Researcher: The target is a bacterial DUF86 domain-containing protein: MSEITRQKIFEKLQLLDGYLSNLKQLKKEIKSPEEFLEDFHLYGLAERYLQLSCQVVLDTLNLMIIEEACEKPEDNQEAVSILFRRKVISENLASGLEGMAGFRNILVHEYGEIDRKRVYQYLLEKLELFKDFKKEILNWLKNRSL

The starting binder is an antibody Fv: VH: QVQLQESGPGLVKPSETLSLTCTVSGFSGKRYVLHWVRQAPGKGLEWLGVILNKGIKDYNTPFTSRLTISVDTSKNQFSLKLSSVTAADTAVYYCARFIKKDDDHWGQGTLVTVSS VL: EIVLTQSPDFQSVTPKEKVTITCRASQSVGKNLHWYQQKPDQSPKLLIKHASTLDSGIPSRFSGSGSGTDFTLTINSLEAEDAATYYCQQLARVPFTFGQGTKLEIK

The predicted pose of the binder on its target:
């Protein structure tokens, strides 16, 4: 693995730390599902940081595909499947990342299609997934340092 | 009632850091949220960023590397720092509060000139 | 980023005429679009919130309409004091962008 690629991944994981810190704090500020659905500051910032967090995950997976000399995926969901089949990521992580590319695409391209109840559930349920992702990627980087 | 007042130096040298404070009152029982907006002479309004209490924040894309927004709720103060300024950063800077179910509030604005 | 495009950029208008200003969003903002008036050397003043709701104290000659991507600010029977620059802003998605502005002058 080139030192440039290692540094790129490490920088992405540092960005993810910042995004997760903001998402965790935002989660604490929400008093009810109704408040989230009504306050554009709450759902706007949640959508922004969830989009950025998903993008870090997807960009990192694509760098891992190249580094592992895997076949070219047709889309981001296939990138997850390939890395799982190649035993680069765990079954738990692959399962947890299912549908993330679709969710991220709605946040970026299909703003009129955003279901804010689904965004709220993602905020409640998926922050640990990003922490688990970071942990597995750091282990993958460590195993390739030699 | 909500009141907002910008303060800071009117003149900043190029390459230095522009620092502004927005002092707020009337936020009792209200969400601590503030936006920063600027307007270069003869130009339109440009949204800079937003911050909620406890420091949850985001910035407009061109400013992500140079802009820091912060809050000190114990002092009722929001702060803006813009690093490495050039003449293009000469503008009137506003702090403002936008809430869906509440009145809109703007400070009077403060002109910052970037000149040698 | 959601880009807001206003039309026209500039218009010279006669008192008592009807004036229409448009704002088009690059993506749907639902009804999260707001209109501001700004006179020289003043802070922006909110006119219309949530596409169509008149803000407190704003004259009834102002109205707003639209949803999704296409929005209109209307001034029924323009008055001389309405000479100003008008901005739309979306509050649906960060960054909370403004339109480029529409300047109205009195003939």
């Amino acid at each position: 693995m080139s030192e440039i690629t290692r540094q790129k991944i490490f920088e992405k994981l540092q960005l993810l730390d910042g995004y997760l810190s903001n998402l965790k704090q935002l989660k604490k500020e929400i008093k009810s599902p109704e408040e989230f659905l009504e306050d554009f500051h709450l759902y706007g910032l949640a959508e922004r940081y969830l989009q950025l967090s998903c993008q870090v995950v997807l960009d990192t997976l694509n760098l891992m595909i190249i580094e592992e000399a895997c076949e070219k995926p047709e889309d981001n969901q296939e990138a997850v499947s390939i890395l799982f089949r190649r035993k680069v990521i765990s079954e738990n992580l692959a399962s947890g990342l299912e549908g993330m590319a679709g969710f991220r695409n709605i946040l970026v391209h299909e703003y009129g299609e955003i279901d804010r109840k689904r965004v709220y559930q993602y905020l409640l349920e998926k922050l640990e997934l990003f922490k688990d992702f970071k942990k597995e990627i750091l282990n993958w980087l460590k195993n390739r340092s030699l | 009632q909500v009141q907002l007042q910008e303060s800071g130096p009117g003149l900043v040298k190029p390459s230095e850091t522009l620092s502004l404070t927005c002092t707020v009152s009337g936020f009792s029982g209200k969400r601590y949220v503030l936006h920063w907006v600027r307007q270069a002479p003869g130009k339109g309004l440009e949204w800079l960023g937003v911050i909620l209490n406890k420091g949850i924040k985001d910035y407009n894309t061109p400013f992500t590397s140079r802009l820091t927004i912060s809050v000190d709720t114990s002092k009722n103060q929001f702060s803006l720092k813009l690093s490495s300024v050039t003449a293009a950063d000469t503008a009137v800077y506003y702090c403002a509060r936008f809430i869906k179910k509440d009145d809109d509030h703007w400070g009077q604005g403060t002109l910052v000139t970037v000149s040698s | 980023e959601i880009v807001l495009t206003q039309s026209p950029d500039f218009q010279s208008v006669t008192p008592k005429e009807k004036v229409t200003i448009t704002c088009r969003a690059s993506q749907s903002v639902g009804k999260n679009l707001h209109w501001y008036q700004q006179k020289p050397d003043q802070s922006p003043k909110l006119l219309i919130k949530h596409a169509s709701t008149l803000d407190s104290g704003i004259p009834s000659r102002f109205s707003g309409s639209g949803s999704g991507t296409d929005f209109t600010l209307t001034i029924n029977s323009l008055e001389a004091e309405d000479a100003a620059t008008y901005y739309c802003q979306q509050l649906a998605r960060v960054p909370f962008t403004f339109g480029q502005g529409t300047k109205l002058e009195i003939k």

Where does it sit?

Modeller: All structures and binding effects here are computed, not measured. Numbering is sequential along each chain; binder residues carry VH or VL, and the rest are the target's. The site is largely helical. VH meets His41 and Leu45, Gln25 and Leu26, and the acidic Glu29, Glu35, Glu38 and Asp39. VL covers Phe40 and reaches the loop around Tyr111. Each round is made from, and compared with, the best design so far, called the reference.

Researcher: What does VH p.Ile56Arg + VL p.Leu91Tyr do?

Modeller: VH Ile56 lies against Gln25 and Leu26, and VL Leu91 against Phe40. Predicted affinity falls sharply, and no reliable pose emerges. Larger, more polar side chains may fit these spots poorly, though either edit could be responsible.

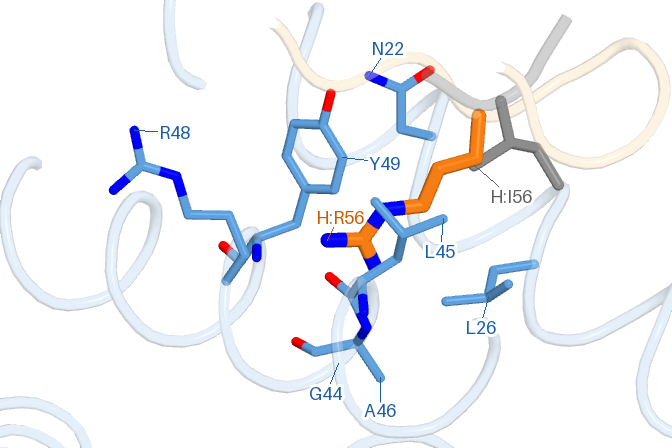
VH p.Ile56Arg is overlaid on the reference pose near Leu26, Leu45 and Tyr49, with the old side chain gray, the new one orange and target residues blue. These views use one predicted model apiece and draw its polar contacts as dashes; some don't hold up in repeat predictions, and the text doesn't count them.

Researcher: And VL p.Arg93Asn?

Modeller: VL Arg93 hydrogen-bonds to Gln51 and the backbone of Leu107 and Val108, and rests on Tyr111. The edit is expected to hurt. Its contacts are uncertain, but asparagine is probably too short to span those partners.

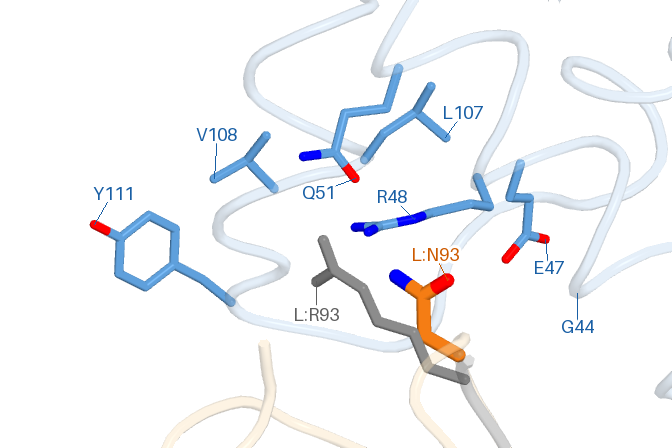
VL p.Arg93Asn is shown with Gln51, Leu107, Val108 and Tyr111.

Researcher: How about VH p.Phe98Thr + VL p.Arg93Lys?

Modeller: This replaces the same arginine along with VH Phe98, whose backbone hydrogen-bonds to His41. Computed binding goes down, with no dependable pose. Lysine keeps the charge but may miss arginine's spread of hydrogen bonds; losing the VH ring could also matter.

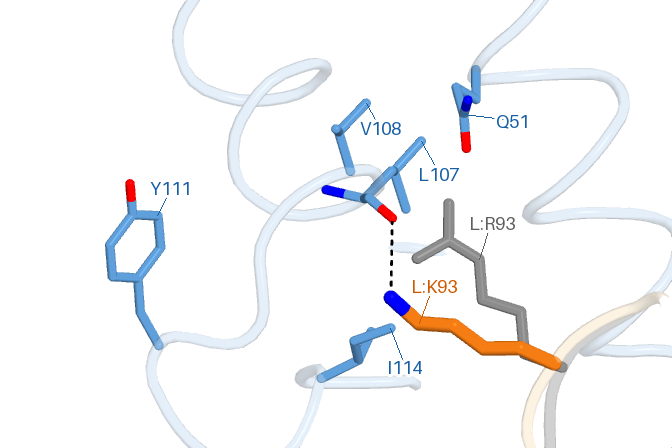
VL p.Arg93Lys is shown with Gln51, Tyr111 and Ile114.

Researcher: What comes of VH p.Val50His + VH p.Leu52Ile?

Modeller: VH Leu52 sits against His41 and Leu45, which VH Val50 only grazes. The modelled interaction gets much weaker, and the binder's placement is uncertain. A bulkier histidine, or isoleucine's branching near the backbone, might disturb the fit against this helix.

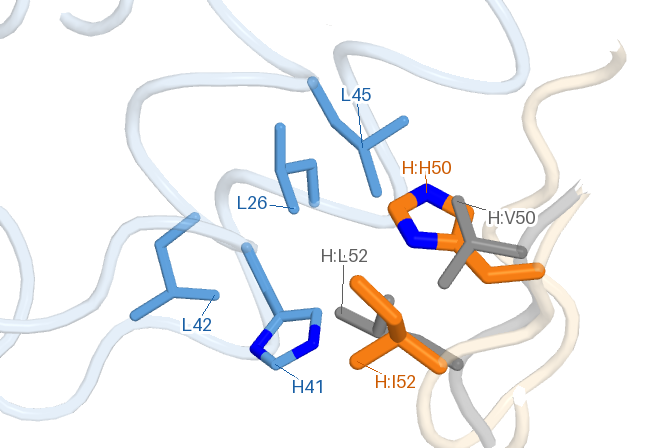
VH p.Val50His + VH p.Leu52Ile is overlaid on the reference pose near His41 and Leu45.

Researcher: And VH p.Val50Ser + VL p.Arg93Ile?

Modeller: The valine skims His41 and Leu45, while the arginine links Gln51 to the target's backbone. The pair is predicted to be very damaging. There is no trustworthy pose, but isoleucine's side chain cannot hydrogen-bond, and serine may add a packing cost.

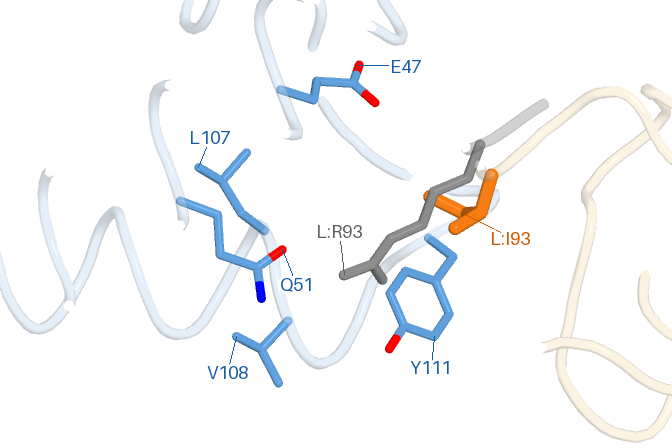
VL p.Arg93Ile is shown with Glu47, Gln51 and Tyr111.

Researcher: What about VL p.Arg93Val alone?

Modeller: Again the old partners are Gln51, Leu107, Val108 and Tyr111. Predicted affinity falls, and the new contacts are unresolved. Neither polar asparagine nor nonpolar valine substitutes, suggesting that this position needs reach as well as hydrogen-bond donors.

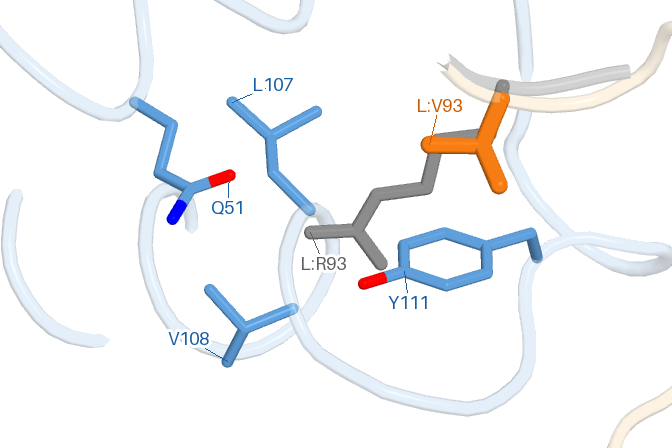
VL p.Arg93Val is shown with Gln51, Leu107, Val108 and Tyr111.

Researcher: How does VH p.Lys54Thr + VH p.Lys57Trp fare?

Modeller: VH Lys54 leans on Gln25, and the backbone of VH Lys57 hydrogen-bonds to Tyr49. Computed binding goes down steeply, without a clear pose. A backbone bond could survive substitution, so the contacts offer little explanation. Losing two positive charges near an acidic surface is one possibility.

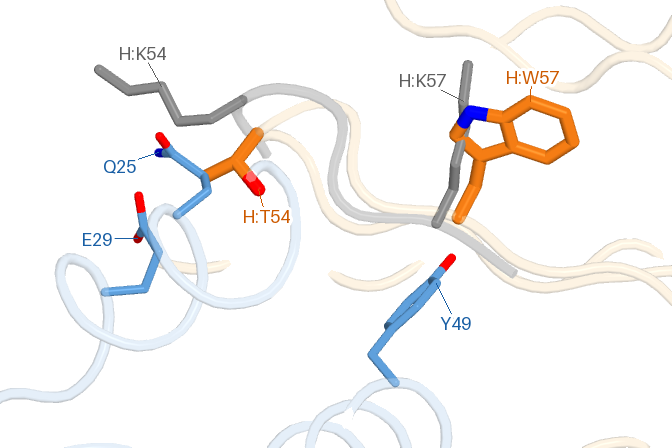
VH p.Lys54Thr + VH p.Lys57Trp is shown with Gln25, Glu29 and Tyr49.

Researcher: And VH p.Ile56Asp + VL p.Arg93Ser?

Modeller: The isoleucine covers Gln25 and Leu26, and the arginine holds Gln51 and the backbone before Tyr111. These edits are expected to hurt badly, so the starting design is still the reference. No pose is convincing. Aspartate would put a negative charge near Leu26 and Glu29, and serine lacks reach, so both may contribute.

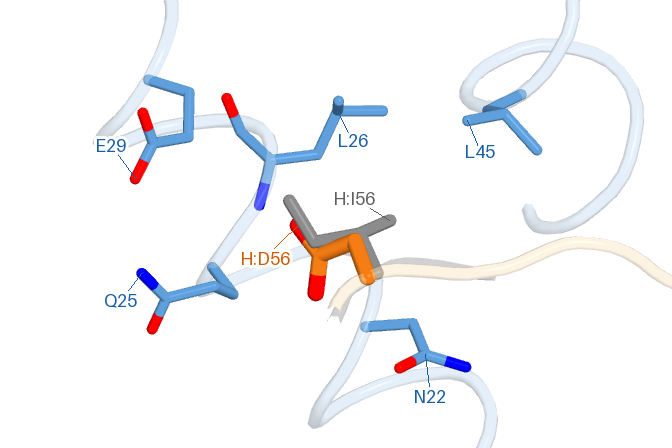
VH p.Ile56Asp is overlaid on the reference pose near Gln25, Leu26 and Glu29.

Researcher: What about VH p.Leu52Phe + VH p.Asp58Leu?

Modeller: VH Leu52 touches His41 and Leu45, and VH Asp58 forms a salt bridge with Arg48. Predicted affinity rises, and both edits enter the reference. VH Phe52 keeps the leucine's partners and adds Leu26, Glu29 and Leu42. VH Leu58 nestles against Leu45, Arg48 and Tyr49. VH Ile56 also reaches Leu45, while VL Arg93 loses its packing against Tyr111. Fuller coverage of this leucine-rich patch seems to outweigh the salt bridge, though neither edit can be credited alone.

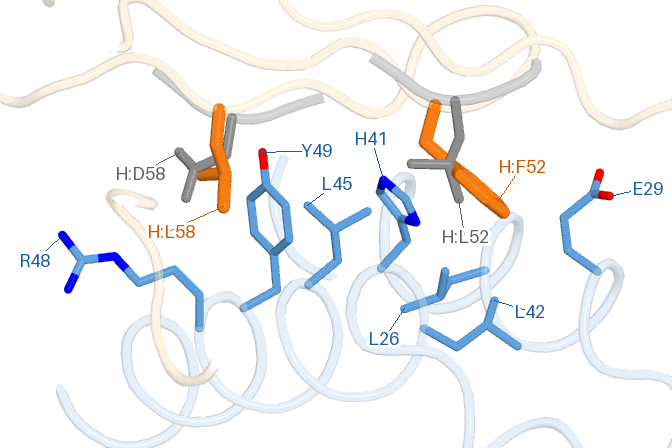
VH p.Leu52Phe + VH p.Asp58Leu is shown with Leu26, Leu42, Leu45, Arg48 and Tyr49.

Researcher: What does VH p.Phe52Met + VH p.Lys100Asn do?

Modeller: VH Phe52 spans that patch, and VH Lys100 rests on Glu38. The pair is predicted to be tolerated, with little change, so the reference stays. VH Met52 retains only Glu29 and Leu45. VH Asn100 hydrogen-bonds to the Glu38 backbone and touches Phe40, while VH Arg31 gains a salt bridge with Glu29. Gains and losses may cancel.

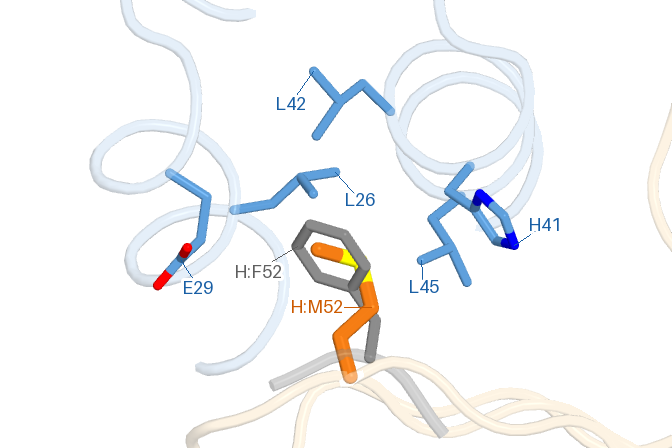
VH p.Phe52Met is shown with Leu26, Glu29, His41 and Leu45.

Researcher: And VH p.Phe52Leu + VH p.Ile99Arg?

Modeller: The phenylalanine covers the same patch, while VH Ile99 just brushes His41. Computed binding is about level, and neither edit is kept. VH Leu52 touches only Leu45, VH Arg99 finds no lasting partner, and VH Asn53 loses its bond to Glu29. The ring may be dispensable with VH Leu58 present, although the arginine could mask a cost.

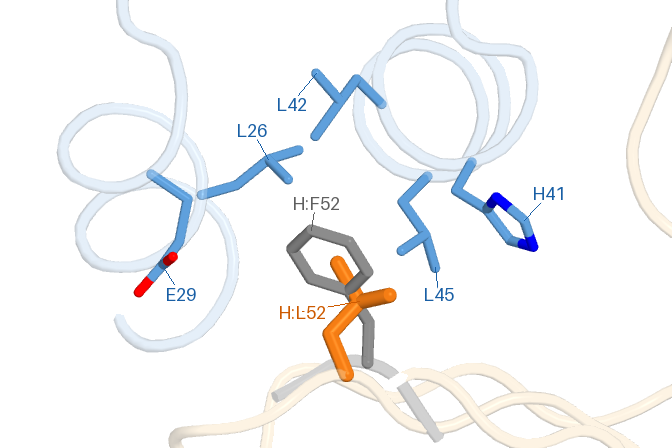
VH p.Phe52Leu is shown with Leu26, His41, Leu42 and Leu45.

Researcher: How about VH p.Phe98Trp?

Modeller: VH Phe98 bonds to His41 through its backbone. The modelled interaction gets stronger, and the edit joins the reference. VH Trp98 makes only glancing contact with Phe40 and His41, which does not explain the gain. The larger ring may act by shifting other residues: VH Lys100 now meets Asp39, VH Lys54 meets Gln25, and VL Ser28 bonds to Tyr111, backbone to backbone.

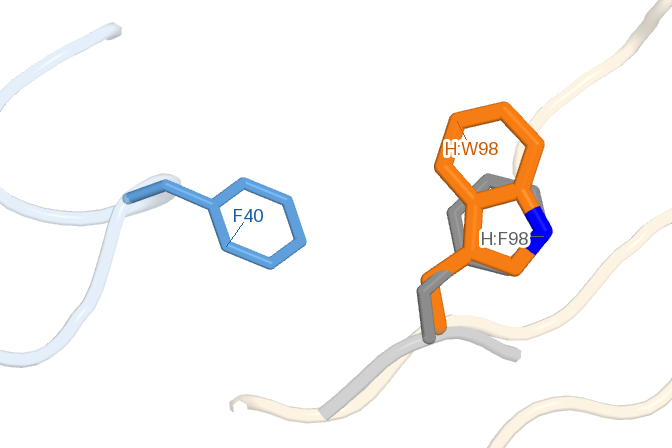
VH p.Phe98Trp is shown with Phe40.

Researcher: And VH p.His35Asn?

Modeller: VH His35 hydrogen-bonds to His41. The edit is predicted to be damaging and is not carried forward. VH Asn35 still makes that bond, and although VH Lys54 leaves Gln25, other contacts appear, so the cause is unclear. Perhaps the histidine ring fills the space better.

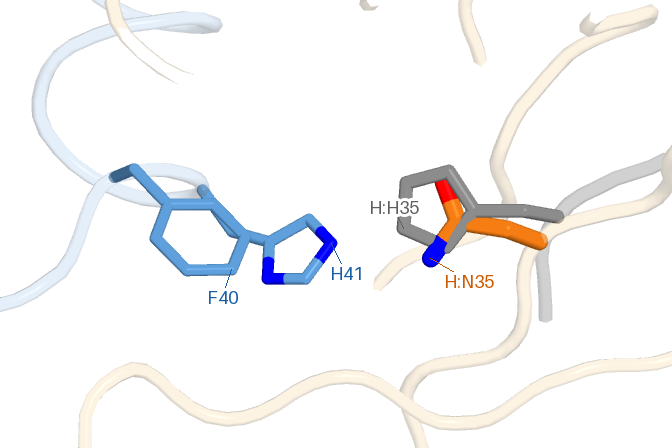
VH p.His35Asn is shown with Phe40 and His41.

Researcher: What comes of VH p.Ile99Arg + VL p.Pro95Leu?

Modeller: Neither old residue contacts the target consistently in this reference. The pair is predicted to be advantageous and is kept. VH Arg99 forms a salt bridge with Asp39, and VL Leu95 grazes Arg48. VL Arg93 gains a bond to the Gly112 backbone, giving up one to Leu107 and a salt bridge it has with Glu47 in the preceding reference. The new charge pair plausibly helps, but the same arginine has no steady partner in the earlier round, so its value may depend on context. Replacing proline could also reshape the VL loop.

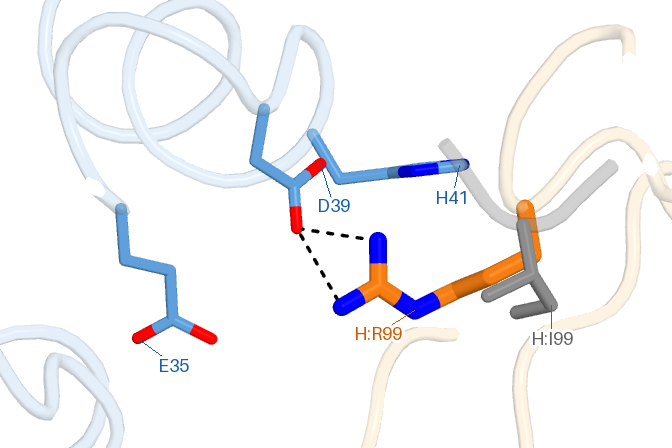
VH p.Ile99Arg is shown with Glu35, Asp39 and His41.

Researcher: Which design is best overall?

Modeller: The one carrying VH p.Leu52Phe + VH p.Asp58Leu + VH p.Phe98Trp + VH p.Ile99Arg + VL p.Pro95Leu. Its predicted binding is far stronger than the starting design's, and its interface is modelled with confidence.

Its sequence is: VH: QVQLQESGPGLVKPSETLSLTCTVSGFSGKRYVLHWVRQAPGKGLEWLGVIFNKGIKLYNTPFTSRLTISVDTSKNQFSLKLSSVTAADTAVYYCARWRKKDDDHWGQGTLVTVSS VL: EIVLTQSPDFQSVTPKEKVTITCRASQSVGKNLHWYQQKPDQSPKLLIKHASTLDSGIPSRFSGSGSGTDFTLTINSLEAEDAATYYCQQLARVLFTFGQGTKLEIK

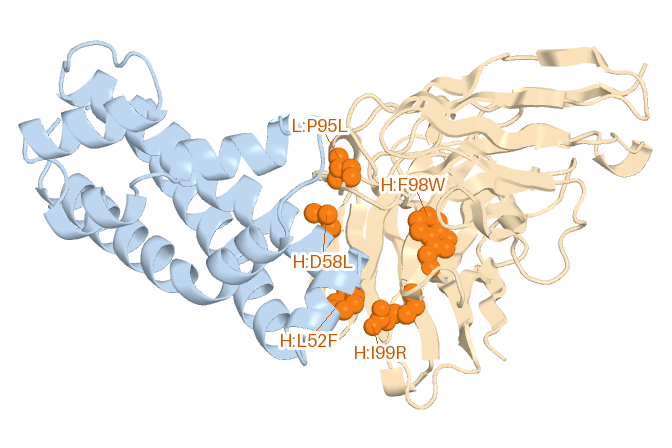
The final complex shows the target in pale blue, the binder in pale orange and side chains that differ from the start as orange spheres.

Researcher: What does this target want from a binder?

Modeller: The predictions favor hydrophobic side chains at VH 52, 56 and 58, covering Leu26, Leu45 and Tyr49, with some latitude at VH 52. Near His41 they favor histidine at VH 35 and tryptophan at VH 98, while VL Leu91 and VL Phe96 cover Phe40. Positive charge appears to suit the acidic edge, where VH Arg31 pairs with Glu35 and shares Asp39 with VH Arg99. At VL 93 they favor arginine, long enough to hydrogen-bond to the backbone around Tyr111.

They argue against shortening VL Arg93 or swapping VH His35 for asparagine. Paired edits, which are less conclusive, also warn against charge at VH 56, tyrosine at VL 91, polar residues at VH 50, and replacing VH Lys54 and VH Lys57 together.